Substitutions in an antibody Fv modelled against a bacterial monooxygenase

The target is an antibiotic biosynthesis monooxygenase from a Myxococcales bacterium.

Target sequence: MSTTNHHVQVIARLQVQPDKVEPMLDLMTRLSESSKAAPGNVRFDVLQCDGDPTAFVTHETWANAAAADAHMGSGYVGQALAALGTMLAAEPAIVRYTQIA

Starting Fv, numbered sequentially along each chain: VH: QVQLQQSGAELVRPGTSVKISCKASGYTDDYSLIGWVKQRPGHGLEWIGDIDLDNGDTNYNEKFKGKATLTADTSSSTAYMQLSSLTSEDSAVYFCATEGFLSSYWGQGTTLTVSS VL: DIQMTQSSSSFSVSLGDRTTITCKASEDILLFLAWFQQKPGNAPRLLISGFNSLATGVPSRFSGSGSGKDYTLSITSLQTEDVATYYCQQQRNYPLTFGGGTKLEIK

Modelled complex:
Amino acid sequence: MSTTNHHVQVIARLQVQPDKVEPMLDLMTRLSESSKAAPGNVRFDVLQCDGDPTAFVTHETWANAAAADAHMGSGYVGQALAALGTMLAAEPAIVRYTQIA
Amino acid sequence: QVQLQQSGAELVRPGTSVKISCKASGYTDDYSLIGWVKQRPGHGLEWIGDIDLDNGDTNYNEKFKGKATLTADTSSSTAYMQLSSLTSEDSAVYFCATEGFLSSYWGQGTTLTVSS
Amino acid sequence: DIQMTQSSSSFSVSLGDRTTITCKASEDILLFLAWFQQKPGNAPRLLISGFNSLATGVPSRFSGSGSGKDYTLSITSLQTEDVATYYCQQQRNYPLTFGGGTKLEIK
């Protein structure tokens, strides 16, 4: 990790049970608010699939890996993940990327 | 960092009720969910339920509905568990704990002895 | 309710050895598994969340693996302070449920 501004991109793919769409909207709104206030957050967008209301994606940009790690280790993410476990229909996928274009 | 301090040991008679407290101190905004766990010798760990310190919302293990009542005082960051109609099967150590990812802070435990 | 089974209730290991503890869920828990360590007289301590994520302050000789219904806690280079009972917990659905525990002893 460098002290130069090396942004980390994170995409989370989440799919909830059909009866959990409304709680998921609430959860993602709260998570977005906390995440945007976190040190080093550049972007925290939550998207719902047009053709499938149960499918969600986050697109996150963090100033560096340390900021992304601190976010993942935070209590507010832990609370979000605890709530999410009862709501998910499929294994979550949270993957880091480097922007190339 | 969060610290959870539980009320002291209780020795009570069958048929009575007891209220165990769990006071959270430190950084609690991110750890609003407090879970309760029962541990008896030979029975391992049983999850009783949880409560959100911010809004008082509860989730119960069906096994403990009617036995345990979870409440919270958000102004003092304190969770409570009342156990009613006590029997010897309620004798156990009871823990409160934050329910979080990568960090879970536990109280020291409260020993309840129900003596006939 | 999701039942969690730890097939070994106890076993003996030598200092410095690698050991594994297994945990099986009665249904898919979508990687929502935690591991706890408990020493006599103490509260449980979180070791692993989300099946393989090491909790804050936990030594790197602990690791987790698994998927679906089957999960494993690994301890490399066993130390004397690792003598404890280890519990898995599924965190996918209410009620949250623990395995029966696995006690590690030193030979």
């Amino acid at each position: 990790m460098s002290t130069t501004n090396h942004h980390v991109q994170v995409i989370a793919r989440l799919q909830v049970q059909p009866d959990k769409v409304e709680p998921m909207l609430d959860l993602m709104t709260r998570l977005s608010e906390s995440s945007k206030a976190a040190p080093g957050n550049v972007r925290f967008d939550v998207l719902q699939c047009d053709g499938d209301p149960t499918a969600f994606v986050t697109h996150e940009t963090w100033a560096n890996a340390a900021a992304a790690d601190a976010h993942m280790g935070s209590g507010y993410v832990g609370q979000a993940l605890a709530a999410l476990g009862t709501m998910l229909a499929a294994e979550p996928a949270i993957v880091r990327y480097t922007q190339i274009a | 960092q969060v610290q959870l301090q539980q009320s002291g040991a209780e020795l009570v008679r069958p048929g009575t009720s007891v209220k165990i407290s769990c006071k959270a101190s430190g950084y609690t905004d991110d750890y609003s969910l407090i879970g309760w766990v029962k541990q008896r010798p030979g029975h391992g760990l049983e999850w009783i339920g949880d409560i959100d310190l911010d809004n008082g919302d509860t989730n119960y293990n069906e096994k403990f509905k009617g036995k345990a009542t979870l409440t919270a005082d958000t102004s003092s960051s304190t969770a409570y568990m009342q156990l009613s109609s006590l029997t010897s099967e309620d004798s156990a150590v009871y823990f409160c704990a934050t329910e979080g990812f990568l960090s879970s802070y536990w109280g020291q435990g409260t020993t309840l002895t129900v003596s006939s | 309710d999701i039942q969690m089974t730890q097939s070994s209730s106890s076993f003996s290991v030598s200092l410095g050895d690698r050991t594994t503890i297994t945990c099986k869920a009665s249904e898919d828990i979508l990687l929502f598994l935690a591991w706890f360590q408990q020493k006599p007289g103490n509260a449980p301590r979180l070791l692993i969340s989300g099946f393989n994520s090491l909790a804050t302050g936990v030594p790197s000789r602990f690791s987790g693996s698994g998927s679906g219904k089957d999960y494993t806690l690994s301890i490399t280079s066993l130390q004397t302070e690792d003598v404890a009972t280890y519990y898995c917990q599924q965190q996918r659905n209410y009620p949250l449920t623990f395995g029966g525990g696995t006690k590690l002893e030193i030979k």

The structures and binding effects described here, however plausible, were computed and not measured.

Step 1. The short version for VH S32R + VL L31Y was that binding was likely much worse. VH S32 had hydrogen-bonded to target Q79, and VL L31 had rested against target E91. The variant could not be placed confidently on the target, so there were no new contacts to inspect. Both replacements were bulkier and may have crowded the interface, but the starting design stayed as the parent sequence either way.

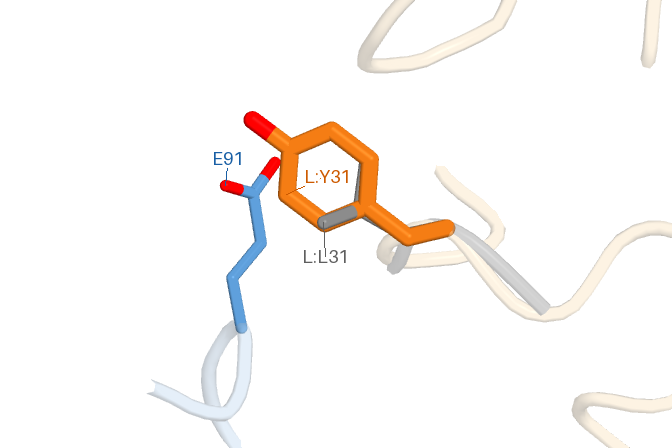
VL L31Y near target E91, with the variant laid onto the earlier pose, the old side chain gray, the new one orange and the target blue. Throughout, dashed lines are the polar contacts of just the one model drawn; the description keeps to bonds found in a majority of the models.

Step 2. When VL L30F + VL Q91G was introduced into the parent sequence, predicted binding improved. F30 kept the leucine's contacts with target L88, A90 and E91 and extended them to A89. Q91 had made no steady contact, while G91 grazed target A82, G85 and T86. The unchanged VL F51 also came to pack against target L81, P92 and I94. The ring probably covered the loop better, and removing the glutamine may have let VL settle closer. Both substitutions were carried forward.

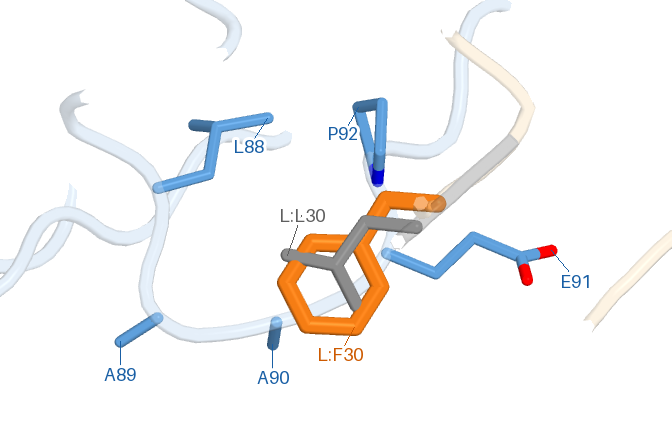
VL L30F beside the target stretch from L88 to P92.

Step 3. VH D30L + VL F30Q, compared with the parent sequence, was predicted to reduce affinity sharply. VH D30 had lain against target G75 and Y76, with a backbone hydrogen bond to Q79, while VL F30 had covered target L88 through E91. No reliable pose emerged. Glutamine may have been a poor cover for that largely nonpolar stretch, though losing the aspartate could also have mattered.

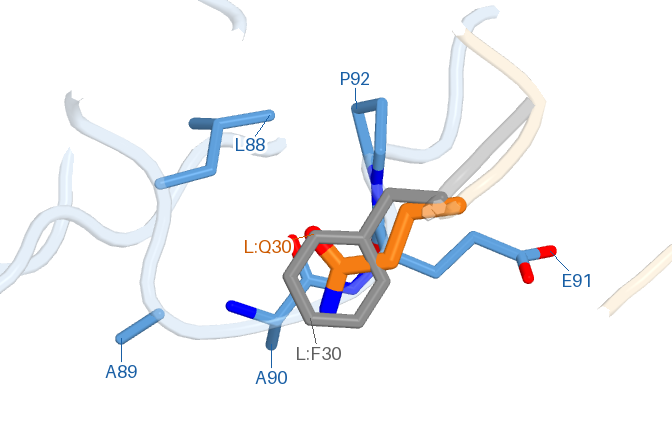
VL F30Q, laid onto the earlier pose, with target L88 through P92.

Step 4. The VL F30K + VL F32R variant was thought to leave the Fv far less able to bind. F32 had sat in a hydrophobic patch formed by target L81, L84, G85, L88 and P92, next to the loop covered by F30. Again the model found no convincing placement. Burying charged groups on such a surface is costly, and the nearby target E91 apparently offered too little compensation.

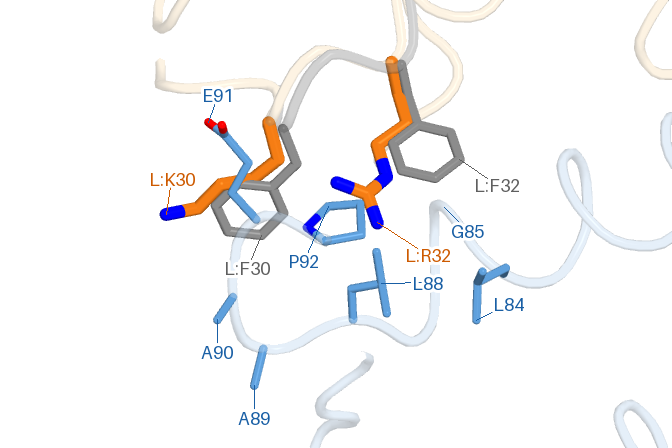
VL F30K + VL F32R, laid onto the earlier pose, with target L84, G85 and L88 through P92.

Step 5. For VL F32Y + VL F51L, the short answer was likely much worse binding. The two phenylalanines had shared target L81 and P92, with F51 also reaching I94. These were conservative substitutions, yet the variant had no trustworthy pose. The tyrosine hydroxyl may have lacked room or a partner, or the leucine may have left a gap; the pair could not distinguish these explanations.

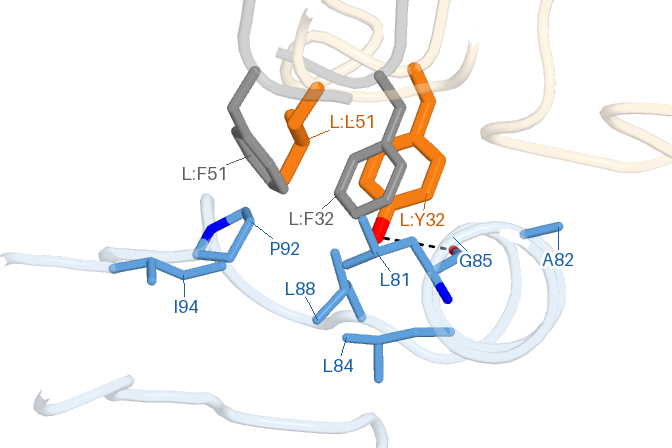
VL F32Y + VL F51L with target L81, L84, G85, L88, P92 and I94.

Step 6. With VH Y31H + VL G50A in the parent sequence, modelled binding improved. VH Y31 had packed against target G75, whereas H31 lay against Q79 and hydrogen-bonded to it. VL G50 had made no steady contact, but A50 reached target L81, plausibly filling a small space with its methyl group. Either gain could have outweighed the contact lost between VL L31 and target E91. This became the new parent sequence.

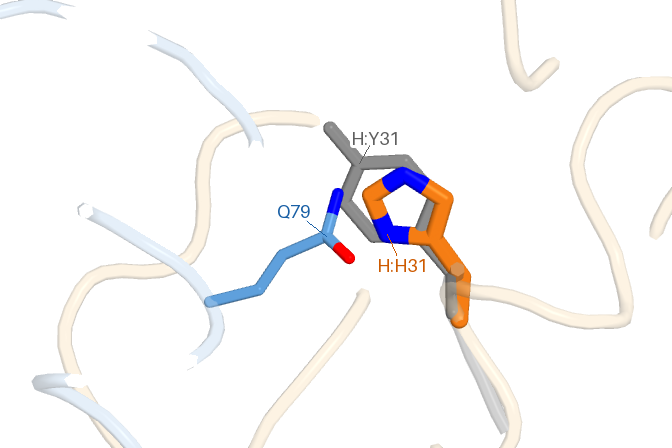
VH Y31H beside target Q79, with the old binder laid onto the new pose.

Step 7. VH D29F + VH G100Y + VL L31K was predicted to lower affinity greatly relative to the parent sequence. VH D29 had brushed target R30, and F29 found no steady partner. The other positions gained contacts, with VH Y100 meeting target G75 and VL K31 forming a salt bridge with target E91. However, the pose shifted. VH F101 replaced VH L102 on target L81, L102 moved to target G73, and VL F32 and F51 lost target L84 and P92, respectively. A tyrosine in place of a CDR-H3 glycine may have forced this rearrangement, trading good hydrophobic packing for peripheral contacts.

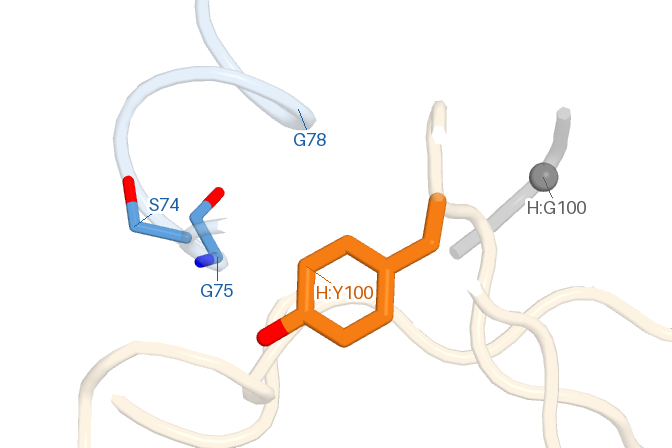
VH G100Y with target S74, G75 and G78, the old binder laid onto the new pose.

Step 8. The VH H31F + VH L33K + VL L96Y variant was expected to bind better, and became the parent sequence. VH F31 gave up the histidine's hydrogen bond and only skimmed target Q79, so that bond was evidently dispensable. VH position 33 had no steady target contact before or after. VL Y96 packed against target T86, which the leucine had hardly reached. That longer reach was the most visible gain, although it was never tested alone.

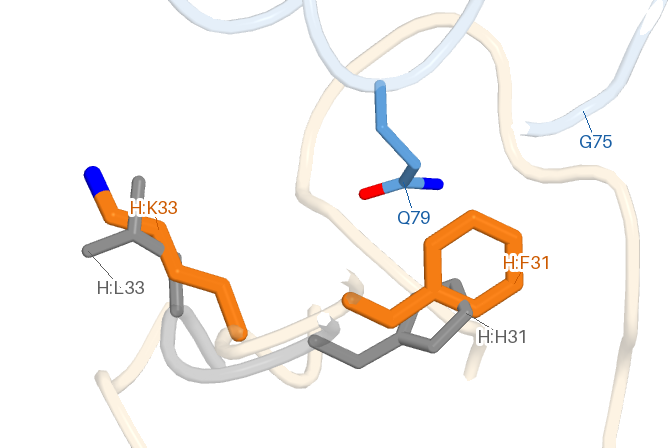
VH H31F + VH L33K with target G75 and Q79.

Step 9. In brief, VL L31K likely gave better binding. Leucine and lysine both made only glancing contact with target E91, so the contacts did not explain the gain. A positive charge near that glutamate could have helped at a distance, especially with the acidic VL D28 close by. The result also suggested that the lysine had not been the problem in step 7. K31 was carried forward.

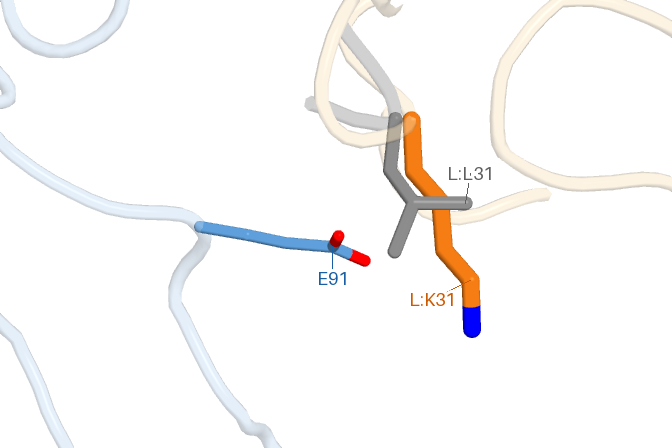
VL L31K near target E91.

Step 10. When VH F101L + VL N93Y was put into the parent sequence, predicted binding weakened greatly. VH F101 had packed against target A82, and the leucine held no steady contact. VL Y93 packed on target T86, which the asparagine had only grazed, but the pose moved. VL F32 lost target L84, VL A50 lost L81 and VL S53 lost M72. Either the loss of a supporting ring or the added bulk near T86 could have unseated the Fv.

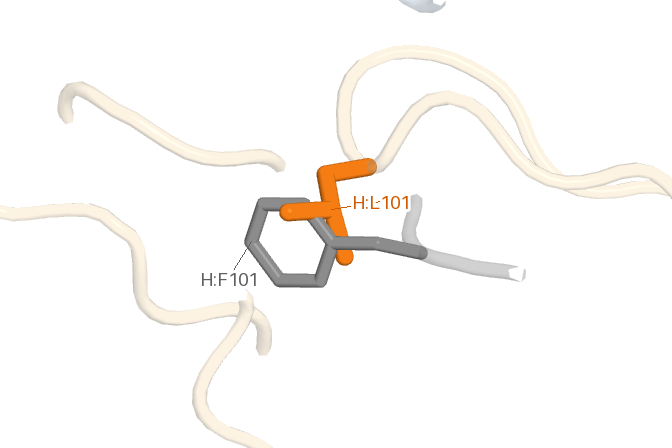
VH F101L, with the old binder laid onto the new pose and no target residue close enough to draw.

Step 11. Against the parent sequence, VH F31N + VL F30N was predicted to cost a great deal of affinity. VH N31 made fuller contact with target Q79 than the phenylalanine had. VL F30 had by then been covering target A90, E91 and P92, of which N30 kept only E91. The pose shifted, and even relief of the like-charge approach between VL D28 and target E91 did not compensate. Together with steps 3 and 4, this pointed toward a need for nonpolar bulk at VL position 30.

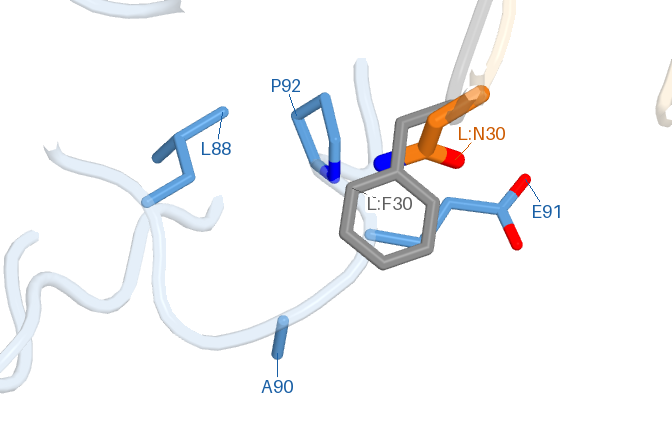
VL F30N with target L88, A90, E91 and P92.

Step 12. The VH D30E + VH E99Y + VL L54Q variant was thought to leave the Fv less able to bind. In the parent sequence VH D30 formed a salt bridge with target R30; the longer glutamate lost it and merely brushed Q79. At VH position 99, contact moved from target A82 to Q79. VL position 54 stayed in slight contact with target G73, but VL S53 lost target M72 and VL T56 lost its backbone hydrogen bond to G73. Weaker anchoring at both CDR-H1 and CDR-L2 probably accounted for the decline.

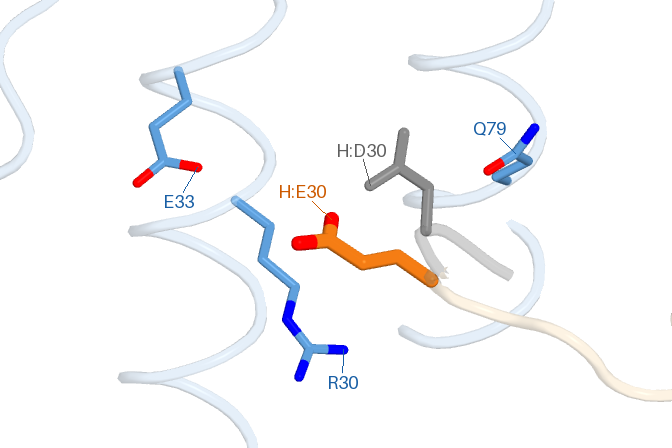
VH D30E with target R30, E33 and Q79.

Step 13. The upshot of VH L102F was likely much worse binding. The leucine had fitted against target G78 and L81, and the phenylalanine retained only L81. VL T56 also lost its backbone hydrogen bond to target G73, and new contacts from VH D30 to target Y76 and VL K31 to target E91 did not make up for it. As this substitution came alone, the loss was its own. The ring was probably the wrong size or shape to sit against the helix at G78.

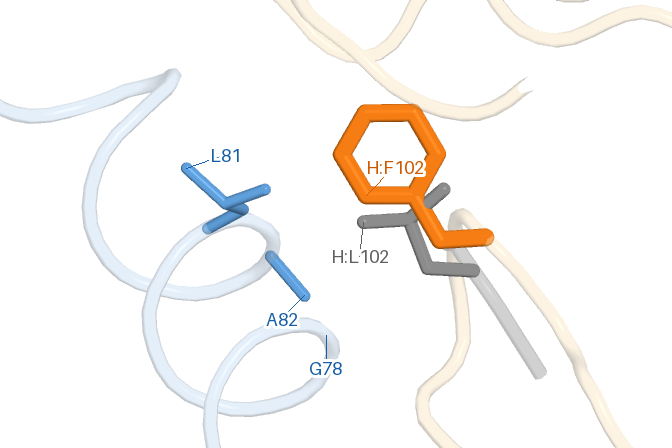
VH L102F with target G78, L81 and A82.

Step 14. Introducing VH F31I + VL T56S left predicted binding essentially unchanged. VH I31 touched target Q79 as lightly as F31 had. VL S56 kept the backbone-to-backbone hydrogen bond with target G73 but lost the threonine's additional bond to that residue, suggesting that the main-chain interaction mattered more. The parent sequence was retained.

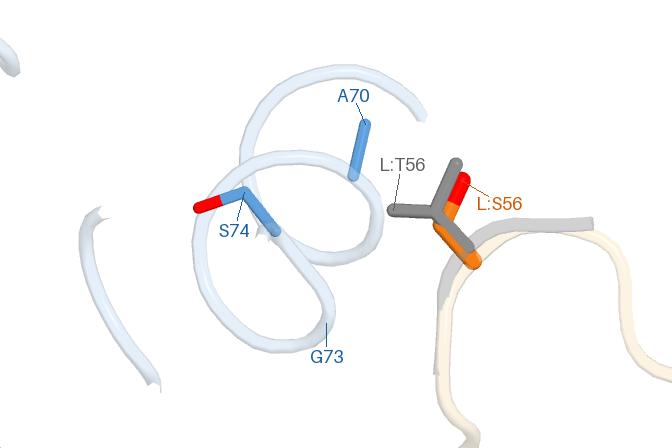
VL T56S with target A70, G73 and S74.

Step 15. VL F32A + VL L54V, compared with the parent sequence, was predicted to reduce affinity. Alanine kept only target G85 from the patch that F32 had filled, while V54 grazed target D69 instead of G73. Nearby packing loosened too: VH L102 lost target G78, VL A50 lost L81 and VL F51 lost I94. Contacts gained at the rim, with target Y76, A89 and E91, apparently could not replace the central ring. The substitutions were not kept.

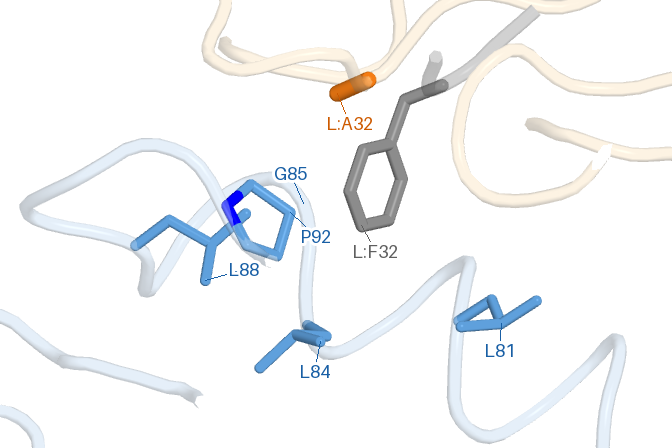
VL F32A with target L81, L84, G85, L88 and P92.

The best design overall was the parent sequence from step 9, predicted to bind far better than the starting Fv and with a confidently modelled interface. It carried VH Y31F + VH L33K and VL L30F + VL L31K + VL G50A + VL Q91G + VL L96Y.

Final sequence: VH: QVQLQQSGAELVRPGTSVKISCKASGYTDDFSKIGWVKQRPGHGLEWIGDIDLDNGDTNYNEKFKGKATLTADTSSSTAYMQLSSLTSEDSAVYFCATEGFLSSYWGQGTTLTVSS VL: DIQMTQSSSSFSVSLGDRTTITCKASEDIFKFLAWFQQKPGNAPRLLISAFNSLATGVPSRFSGSGSGKDYTLSITSLQTEDVATYYCQQGRNYPYTFGGGTKLEIK

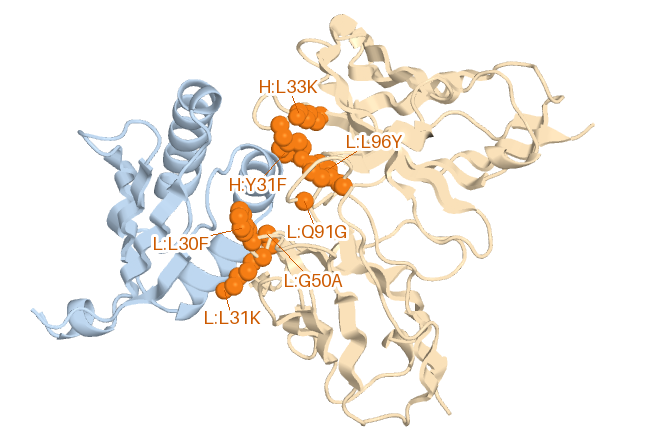
The final complex, with the target pale blue, the Fv pale orange and side chains that differ from the start as orange spheres.

For this target, the predictions favored closely fitted nonpolar side chains over the surface running from L81 to I94. That meant phenylalanines at VL 30, 32 and 51, alanine at VL 50, and phenylalanine at VH 101 against target A82, with leucine at VH 102 against target G78 and L81. Tyrosines at VL 94 and 96 covered target T86. Around this core, the favored design had aspartate at VH 30 for target R30, lysine at VL 31 near target E91, and backbone hydrogen bonds from VL T56 to target G73 and VL R92 to target T86. VH 31 appeared fairly tolerant.

The predictions argued against polar or charged residues at VL 30 and 32, smaller side chains in place of the core rings, and extra bulk at VH 102 or perhaps VH 100. Of these warnings, only that against phenylalanine at VH 102 rested on an isolated substitution. New contacts at the rim did not pay in the models when they came at the expense of the central packing.